Designing a minibinder for protein-L-isoaspartate O-methyltransferase

A lone arginine stands among aspartates, glutamate and leucines at one site on protein-L-isoaspartate O-methyltransferase from Hyphomicrobiales. Our binder is an 84-residue helical protein that meets this site mainly through its first helix. All structures are computed, and the effect of each change is inferred from those predictions rather than measured.

Target sequence: MRAMVDFAVHRRKMIDSQLRTNDVTDLVIIAAFGAVAREDFVAPDRRELAYIDVEQPVPGGATRRVMLTPTVFAKLVQLAEPLSTDRVLVVGSATGYEAAVLSKIAGSVVALESDPALAASASQRLASFGNVVPVTGPLPGGWPDGAPYDVILVAGAVEAGLETLKGQLALDGRLAVIEGVGGAASAVVYTRGDAEVSARFGFNAASKVLPGFEKPKAFVF

Starting binder: SYVLTHAERRRVLRGLRRLVNQYYAYLELARRYGEAPGATAESRRKAARYYRKAEELKKIIEEIKNKYPEAREPIEYLFRIGSQ

Predicted starting complex, target first:
């Protein structure tokens, strides 16, 4: 018999002890985190650890993938400032968790995943989220059929290759992403204006580089 | 009549959200200072100051809600979320 874990208590503690203490205070974002059972999106053998502030492994894909930590993800969403009428693209949806949380905030969410096995399993979990459309394709290519987007959230790190995603932003649209690797990596928000896309530093953060966003290795010595 | 573009409307809605977030931040500060174990007279005075800041901000938000019909539903949604 499996031990009963009160996931609702753990979810509240994540909000109160991790998110709020790390400057995540936006009430719409907090409500969305309270509305989604993160334990349904992690590996089955990690359900009891679903709410600790670590990157969770995502098994079953061709390459190693992770879920963003709750704190990094929440802070990225706060940078993006999604509204209830926004069209959102989530790039690298993996288990579907980030798309599910954004579905509680935004009008619609396109959940883009490049790994077919991860996309299939995420689609099953996302079926009960009526405003989420899971799609499969190369991550740097975005999803043109749903463009333009008011918010694009990249659920991992990039080293290069944001041009197409920036081109899919609506006017005043925001692209929230972790740029770089290691100790110099940071979360950045890009905003599309009339003449150009501008960038703003958000906070220090690092994560695993998503497939297709790696720098070419040809000039490394 | 001035009609807001989609982008202008989104900037206004984000601004309203920031105002309501600040209102609830003041309420939370007031609660923390007023309900802390071993609260001093100084702590309770801080709580009273934050309650006044929250009240002043709510009056501003209500004026916006009453003056601009397009702001009514967004503001009411935000207060509904914050009251939970």
């Amino acid at each position: 018999m499996r031990a009963m874990v009160d996931f609702a208590v753990h979810r509240r503690k994540m909000i109160d002890s991790q998110l709020r203490t790390n400057d995540v205070t936006d009430l719409v974002i907090i409500a969305a985190f309270g509305a989604v059972a993160r334990e349904d999106f992690v590996a089955p053998d990690r359900r009891e650890l679903a709410y600790i502030d670590v990157e969770q492994p995502v098994p079953g894909g061709a390459t190693r993938r992770v879920m963003l930590t709750p704190t990094v993800f929440a802070k990225l969403v706060q940078l993006a400032e999604p509204l209830s009428t926004d069209r959102v693209l989530v790039v690298g949806s993996a288990t579907g968790y980030e798309a599910a949380v954004l579905s509680k905030i935004a009008g619609s969410v396109v959940a883009l995943e490049s790994d077919p096995a991860l996309a299939a399993s995420a689609s099953q979990r996302l079926a009960s989220f009526g405003n989420v459309v899971p799609v499969t394709g190369p991550l740097p290519g975005g999803w043109p059929d749903g463009a333009p987007y008011d918010v694009i959230l990249v659920a991992g790190a990039v080293e290069a290759g944001l041009e197409t995603l920036k081109g899919q932003l609506a006017l005043d649209g925001r692209l929230a992403v972790i740029e770089g690797v290691g100790g110099a990596a940071s979360a950045v928000v890009y905003t599309r204006g009339d003449a150009e896309v501008s960038a703003r530093f958000g906070f220090n953060a690092a994560s695993k580089v998503l497939p297709g966003f790696e720098k070419p290795k040809a000039f490394v010595f | 009549s001035y009609v807001l573009t989609h982008a202008e409307r989104r900037r206004v809605l984000r601004g309203l959200r920031r105002l309501v977030n600040q209102y609830y931040a003041y309420l939370e500060l007031a609660r923390r200072y007023g309900e802390a174990p071993g609260a001093t007279a100084e702590s309770r005075r801080k709580a009273a100051r934050y309650y006044r800041k929250a009240e002043e901000l709510k009056k501003i938000i209500e004026e916006i809600k009453n003056k601009y019909p397009e702001a009514r539903e967004p503001i009411e949604y935000l207060f509904r979320i914050g009251s939970q």

Each candidate is compared with the parent sequence, the best design up to that point.

What happens to affinity when Y77->F/L78->F/I81->Y is introduced? Predicted affinity falls sharply. In the parent's third helix, I81 rests against the target's L27, while Y77 and L78 only graze the L27/V28 patch. The candidate has no reliable binding arrangement. Larger rings may crowd this patch, but no single change can be blamed.

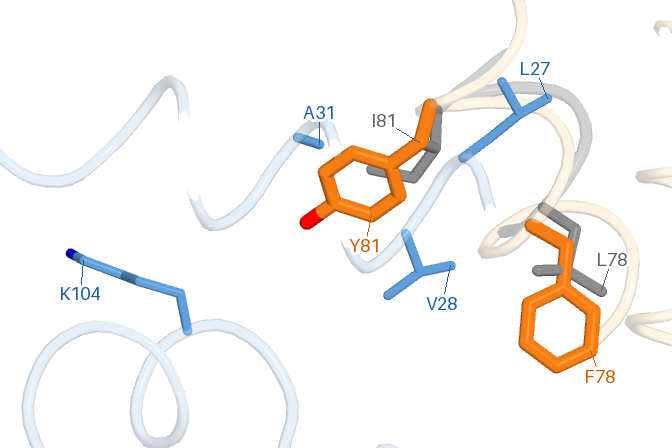
I81->Y and L78->F near target L27, V28 and A31, with old side chains gray, new ones orange and target residues blue. The close-ups each come from a single predicted structure, whose polar contacts are dashed; the text counts only contacts that most of the models share.

Suppose we introduce A7->L/R14->K/N21->R: what happens to binding? Predicted binding decreases greatly, and the complex becomes uncertain. All three positions lie on the first helix. A7 sits against target L171 and D172, R14 lies across E81, L83 and the lone arginine R174, and N21 hydrogen-bonds to D26 and the backbone of L27. Lysine may not replace arginine's broad, flat tip, or position 21 may lack room.

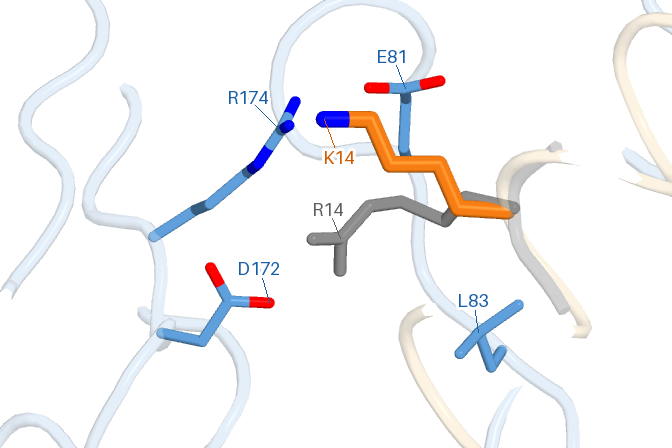
R14->K overlaid on the parent's pose, beside target E81, L83, D172 and R174.

Is binding preserved, improved or reduced following A7->G/R11->D/R14->Q? It is predicted to be much reduced, with no dependable placement. The parent's R11 forms a salt bridge with target D172, which aspartate would probably repel. Glycine also removes the side chain facing L171, and glutamine shortens the reach of position 14.

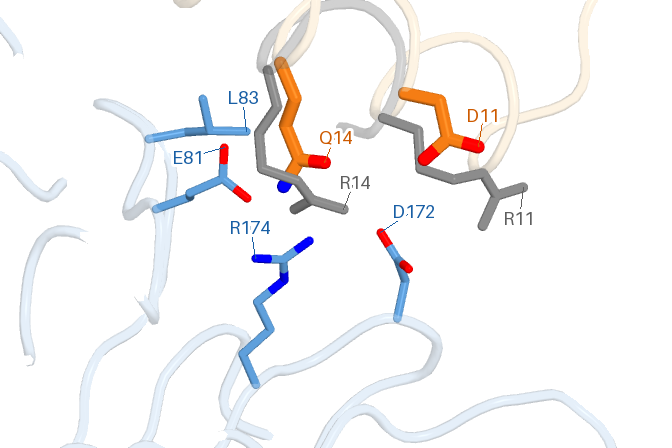
R14->Q and R11->D overlaid on the parent's pose, near target E81, L83, D172 and R174.

Would the A7->I/N21->S variant bind better or worse than the parent? Better, by prediction. Isoleucine keeps alanine's contacts with target L171 and D172 and offers more nonpolar surface. Serine gives up the hydrogen bond to D26 but still touches it and bonds to the L27 backbone. Binder R17, R18 and A25 gain packing against target D26, E81 and T25, respectively, although R10 loses its packing on D150. The pair may seat the helix more snugly, and this candidate becomes the parent.

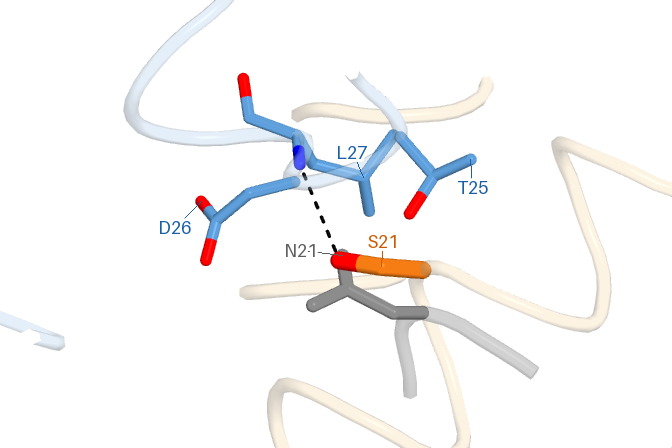
N21->S beside target T25, D26 and L27.

Is I7->M/S21->T/Y24->F favourable or unfavourable for binding? The prediction is unfavourable. Methionine loses target L171, threonine shifts its packing from D26 to L27, and phenylalanine only brushes L27, where tyrosine sat firmly. Binder R10 takes over the D172 salt bridge from R11 and R14 gains a backbone hydrogen bond, but R18 and A25 lose packing. These losses plausibly outweigh the gains.

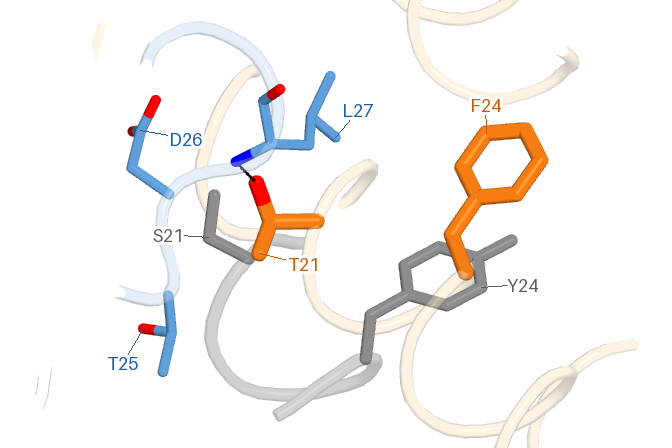
S21->T and Y24->F near target T25, D26 and L27.

How does affinity respond to I7->L/A25->L? Predicted affinity falls. Position 7 still meets target L171 and D172, and position 25 still meets T25, so the contacts leave the drop unexplained.

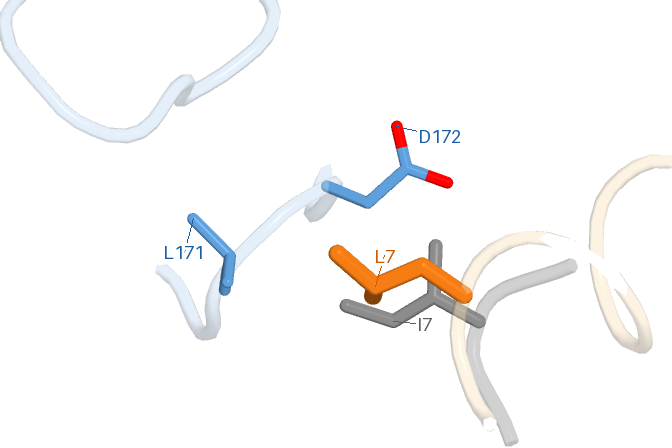
I7->L beside target L171 and D172.

If we make L13->Y/R17->N/R18->L, what happens to binding? Computed binding decreases steeply. Tyrosine keeps leucine's contact with target L83. Asparagine hydrogen-bonds to D26 and the L27 backbone but loses arginine's D26 salt bridge and its contacts with V28 and P82. Leucine at 18 gives up the E81 salt bridge. The binder shifts, with V3 and H6 reaching target L171 and D172, while I7 leaves L171 and R10 loses its bridges to D86 and D150. Losing charge pairs likely unseats the helix.

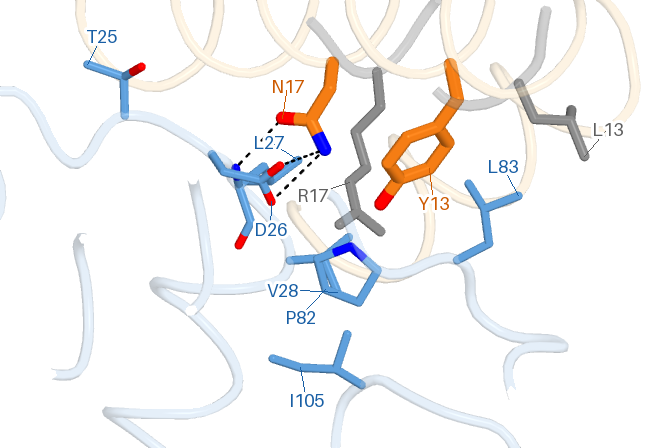
R17->N and L13->Y near target D26, L27, V28, P82 and L83.

Does S1->G/Y2->R/I81->L preserve, improve or reduce binding? It improves predicted binding. Positions 1 and 2, in the opening loop, make no lasting target contact before or after. Leucine at 81 reaches both target L27 and V28, whereas isoleucine packed against L27 alone. That wider hydrophobic contact is the likeliest cause, though it is not tested separately. All three changes pass into the new parent.

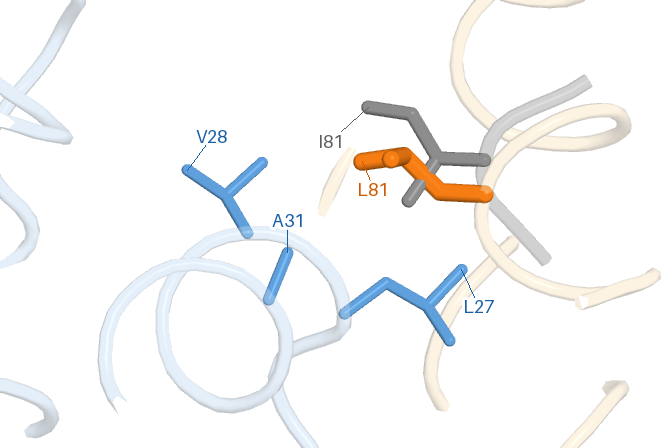
I81->L beside target L27, V28 and A31.

Would I7->T/A25->D/L81->K bind better or worse than this parent? Far worse in the model, which finds no convincing complex. The parent's three nonpolar side chains rest on target L171 and D172, T25, and L27 and V28, respectively. Polar or charged replacements are probably costly to bury there.

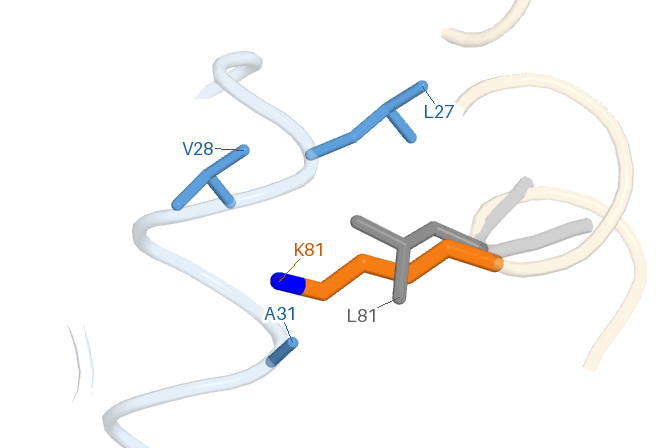
L81->K overlaid on the parent's pose, near target L27, V28 and A31.

Is Y23->R/R49->E favourable or unfavourable? Neither, as it looks neutral for predicted binding. These positions, on the first and second helices, stay clear of the target in both designs. The parent is kept.

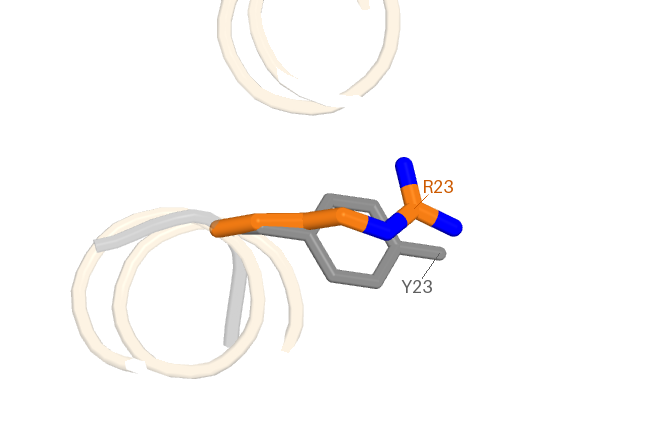
Y23->R, with no target residue close enough to draw.

What happens to affinity with V12->L/S43->D? Predicted affinity holds steady, and the parent stays. Neither the larger side chain on the first helix nor the new charge on the second engages the target, and neither did the originals.

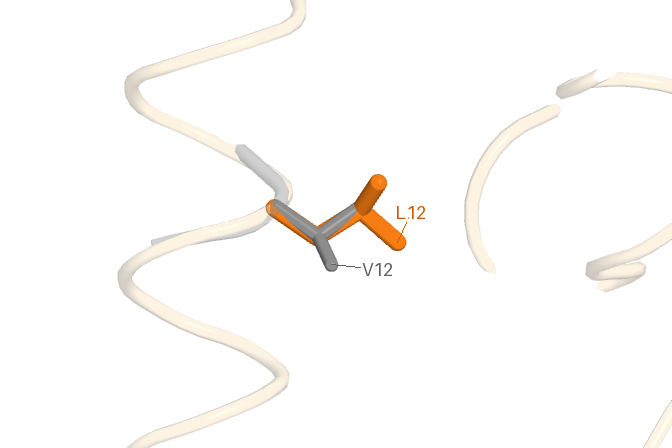
V12->L, with no target residue near enough to show.

Suppose we introduce R14->I/S21->F: what happens to binding? Expected binding decreases drastically, leaving no trustworthy arrangement. In this parent, R14 spans target E81, L83 and R174 and forms a salt bridge with D172, which isoleucine cannot do. Phenylalanine puts a bulky ring where serine bonds to the L27 backbone. Either change could be responsible.

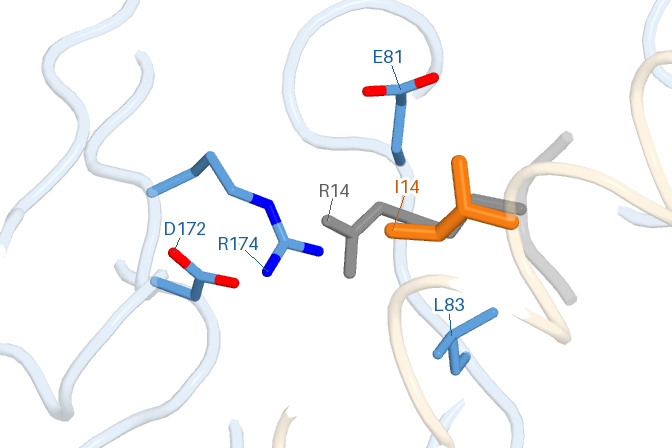
R14->I overlaid on the parent's pose, beside target E81, L83, D172 and R174.

Is binding preserved, improved or reduced following Y23->R/A41->E/S83->E? It is predicted to be preserved. The changes add a charge to each helix, but none of these positions holds a target contact before or after. The parent is retained.

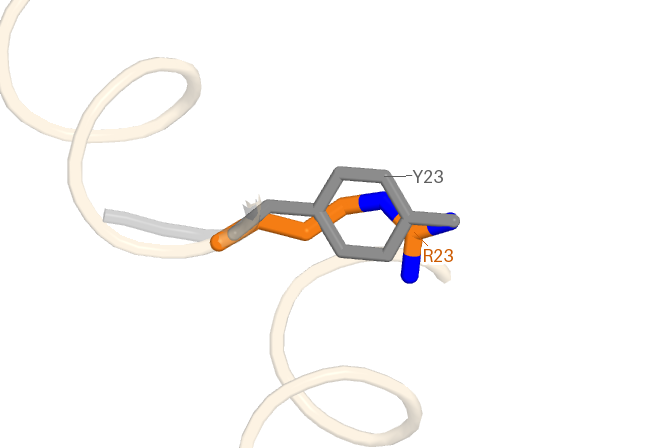
Y23->R, with no target residue within drawing range.

Would I7->A/E55->T/L81->I bind better or worse than the parent? Worse, by prediction. Alanine loses target L171 and scarcely reaches D172, while isoleucine at 81 keeps L27 but loses V28. Position 55, on the second helix, stays off the interface, so thinner packing at the other two is the likely explanation.

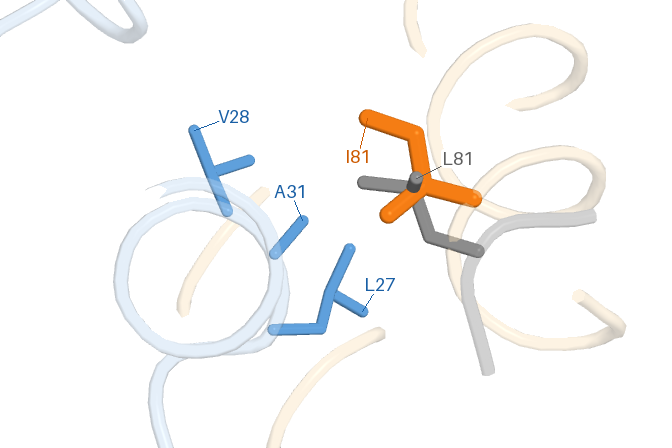
L81->I beside target L27, V28 and A31.

Is R32->Y/G82->I favourable or unfavourable for binding? Unfavourable, as modelled. Tyrosine loses arginine's faint contact with target T21, while isoleucine, on the third helix, turns a glancing contact with L27 into real packing. These contacts do not account for the decline, and they show that added packing need not bring a gain.

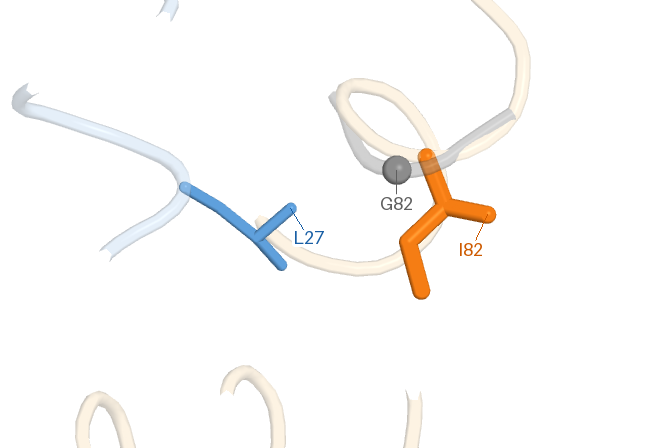
G82->I beside target L27.

What happens to affinity when V12->L/K58->L is introduced? Predicted affinity is about the same. Both positions, on the first and second helices, remain out of steady contact with the target, and the parent stands.

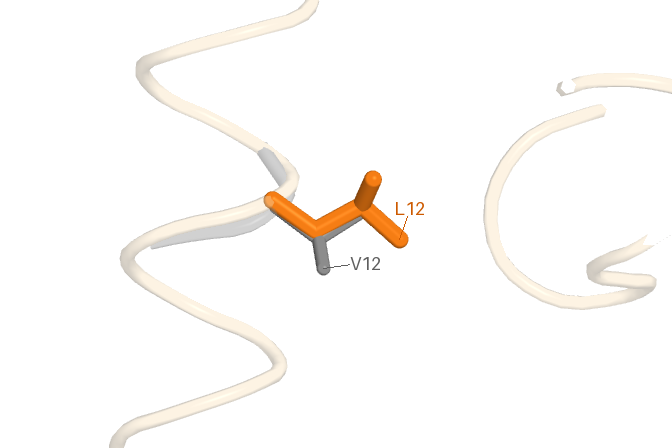
V12->L, with no target residue close enough to appear.

The best design overall carries S1->G/Y2->R/A7->I/N21->S/I81->L. It is predicted to bind better than the starting binder, and its interface is modelled with confidence.

Final binder: GRVLTHIERRRVLRGLRRLVSQYYAYLELARRYGEAPGATAESRRKAARYYRKAEELKKIIEEIKNKYPEAREPIEYLFRLGSQ

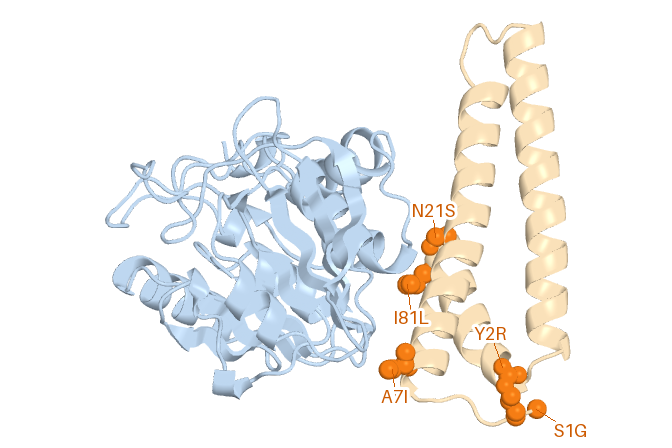
The final complex, with the target pale blue, the binder pale orange and side chains that differ from the start shown as orange spheres.

For this target, the predictions favor a helix that presents a row of arginines to the acidic surface. Binder R10 pairs with target D86 and D150, R11 and R14 with D172, R17 with D26, and R18 with E81. Every candidate that replaces R14 fares far worse despite its nearness to target R174, though each also carries other changes.

Around these charges, the predictions favor well-fitted hydrophobic side chains: isoleucine at 7 against target L171, leucine at 13 on L83, tyrosine at 24 on L27, and leucine at 81 across L27 and V28. Small residues suit the T25 to L27 stretch, with serine at 21 and alanine at 25. They argue against removing the interface arginines, adding bulk at 21, or placing polar or charged groups at 7, 25 and 81, with the caution that all these lessons come from combined changes.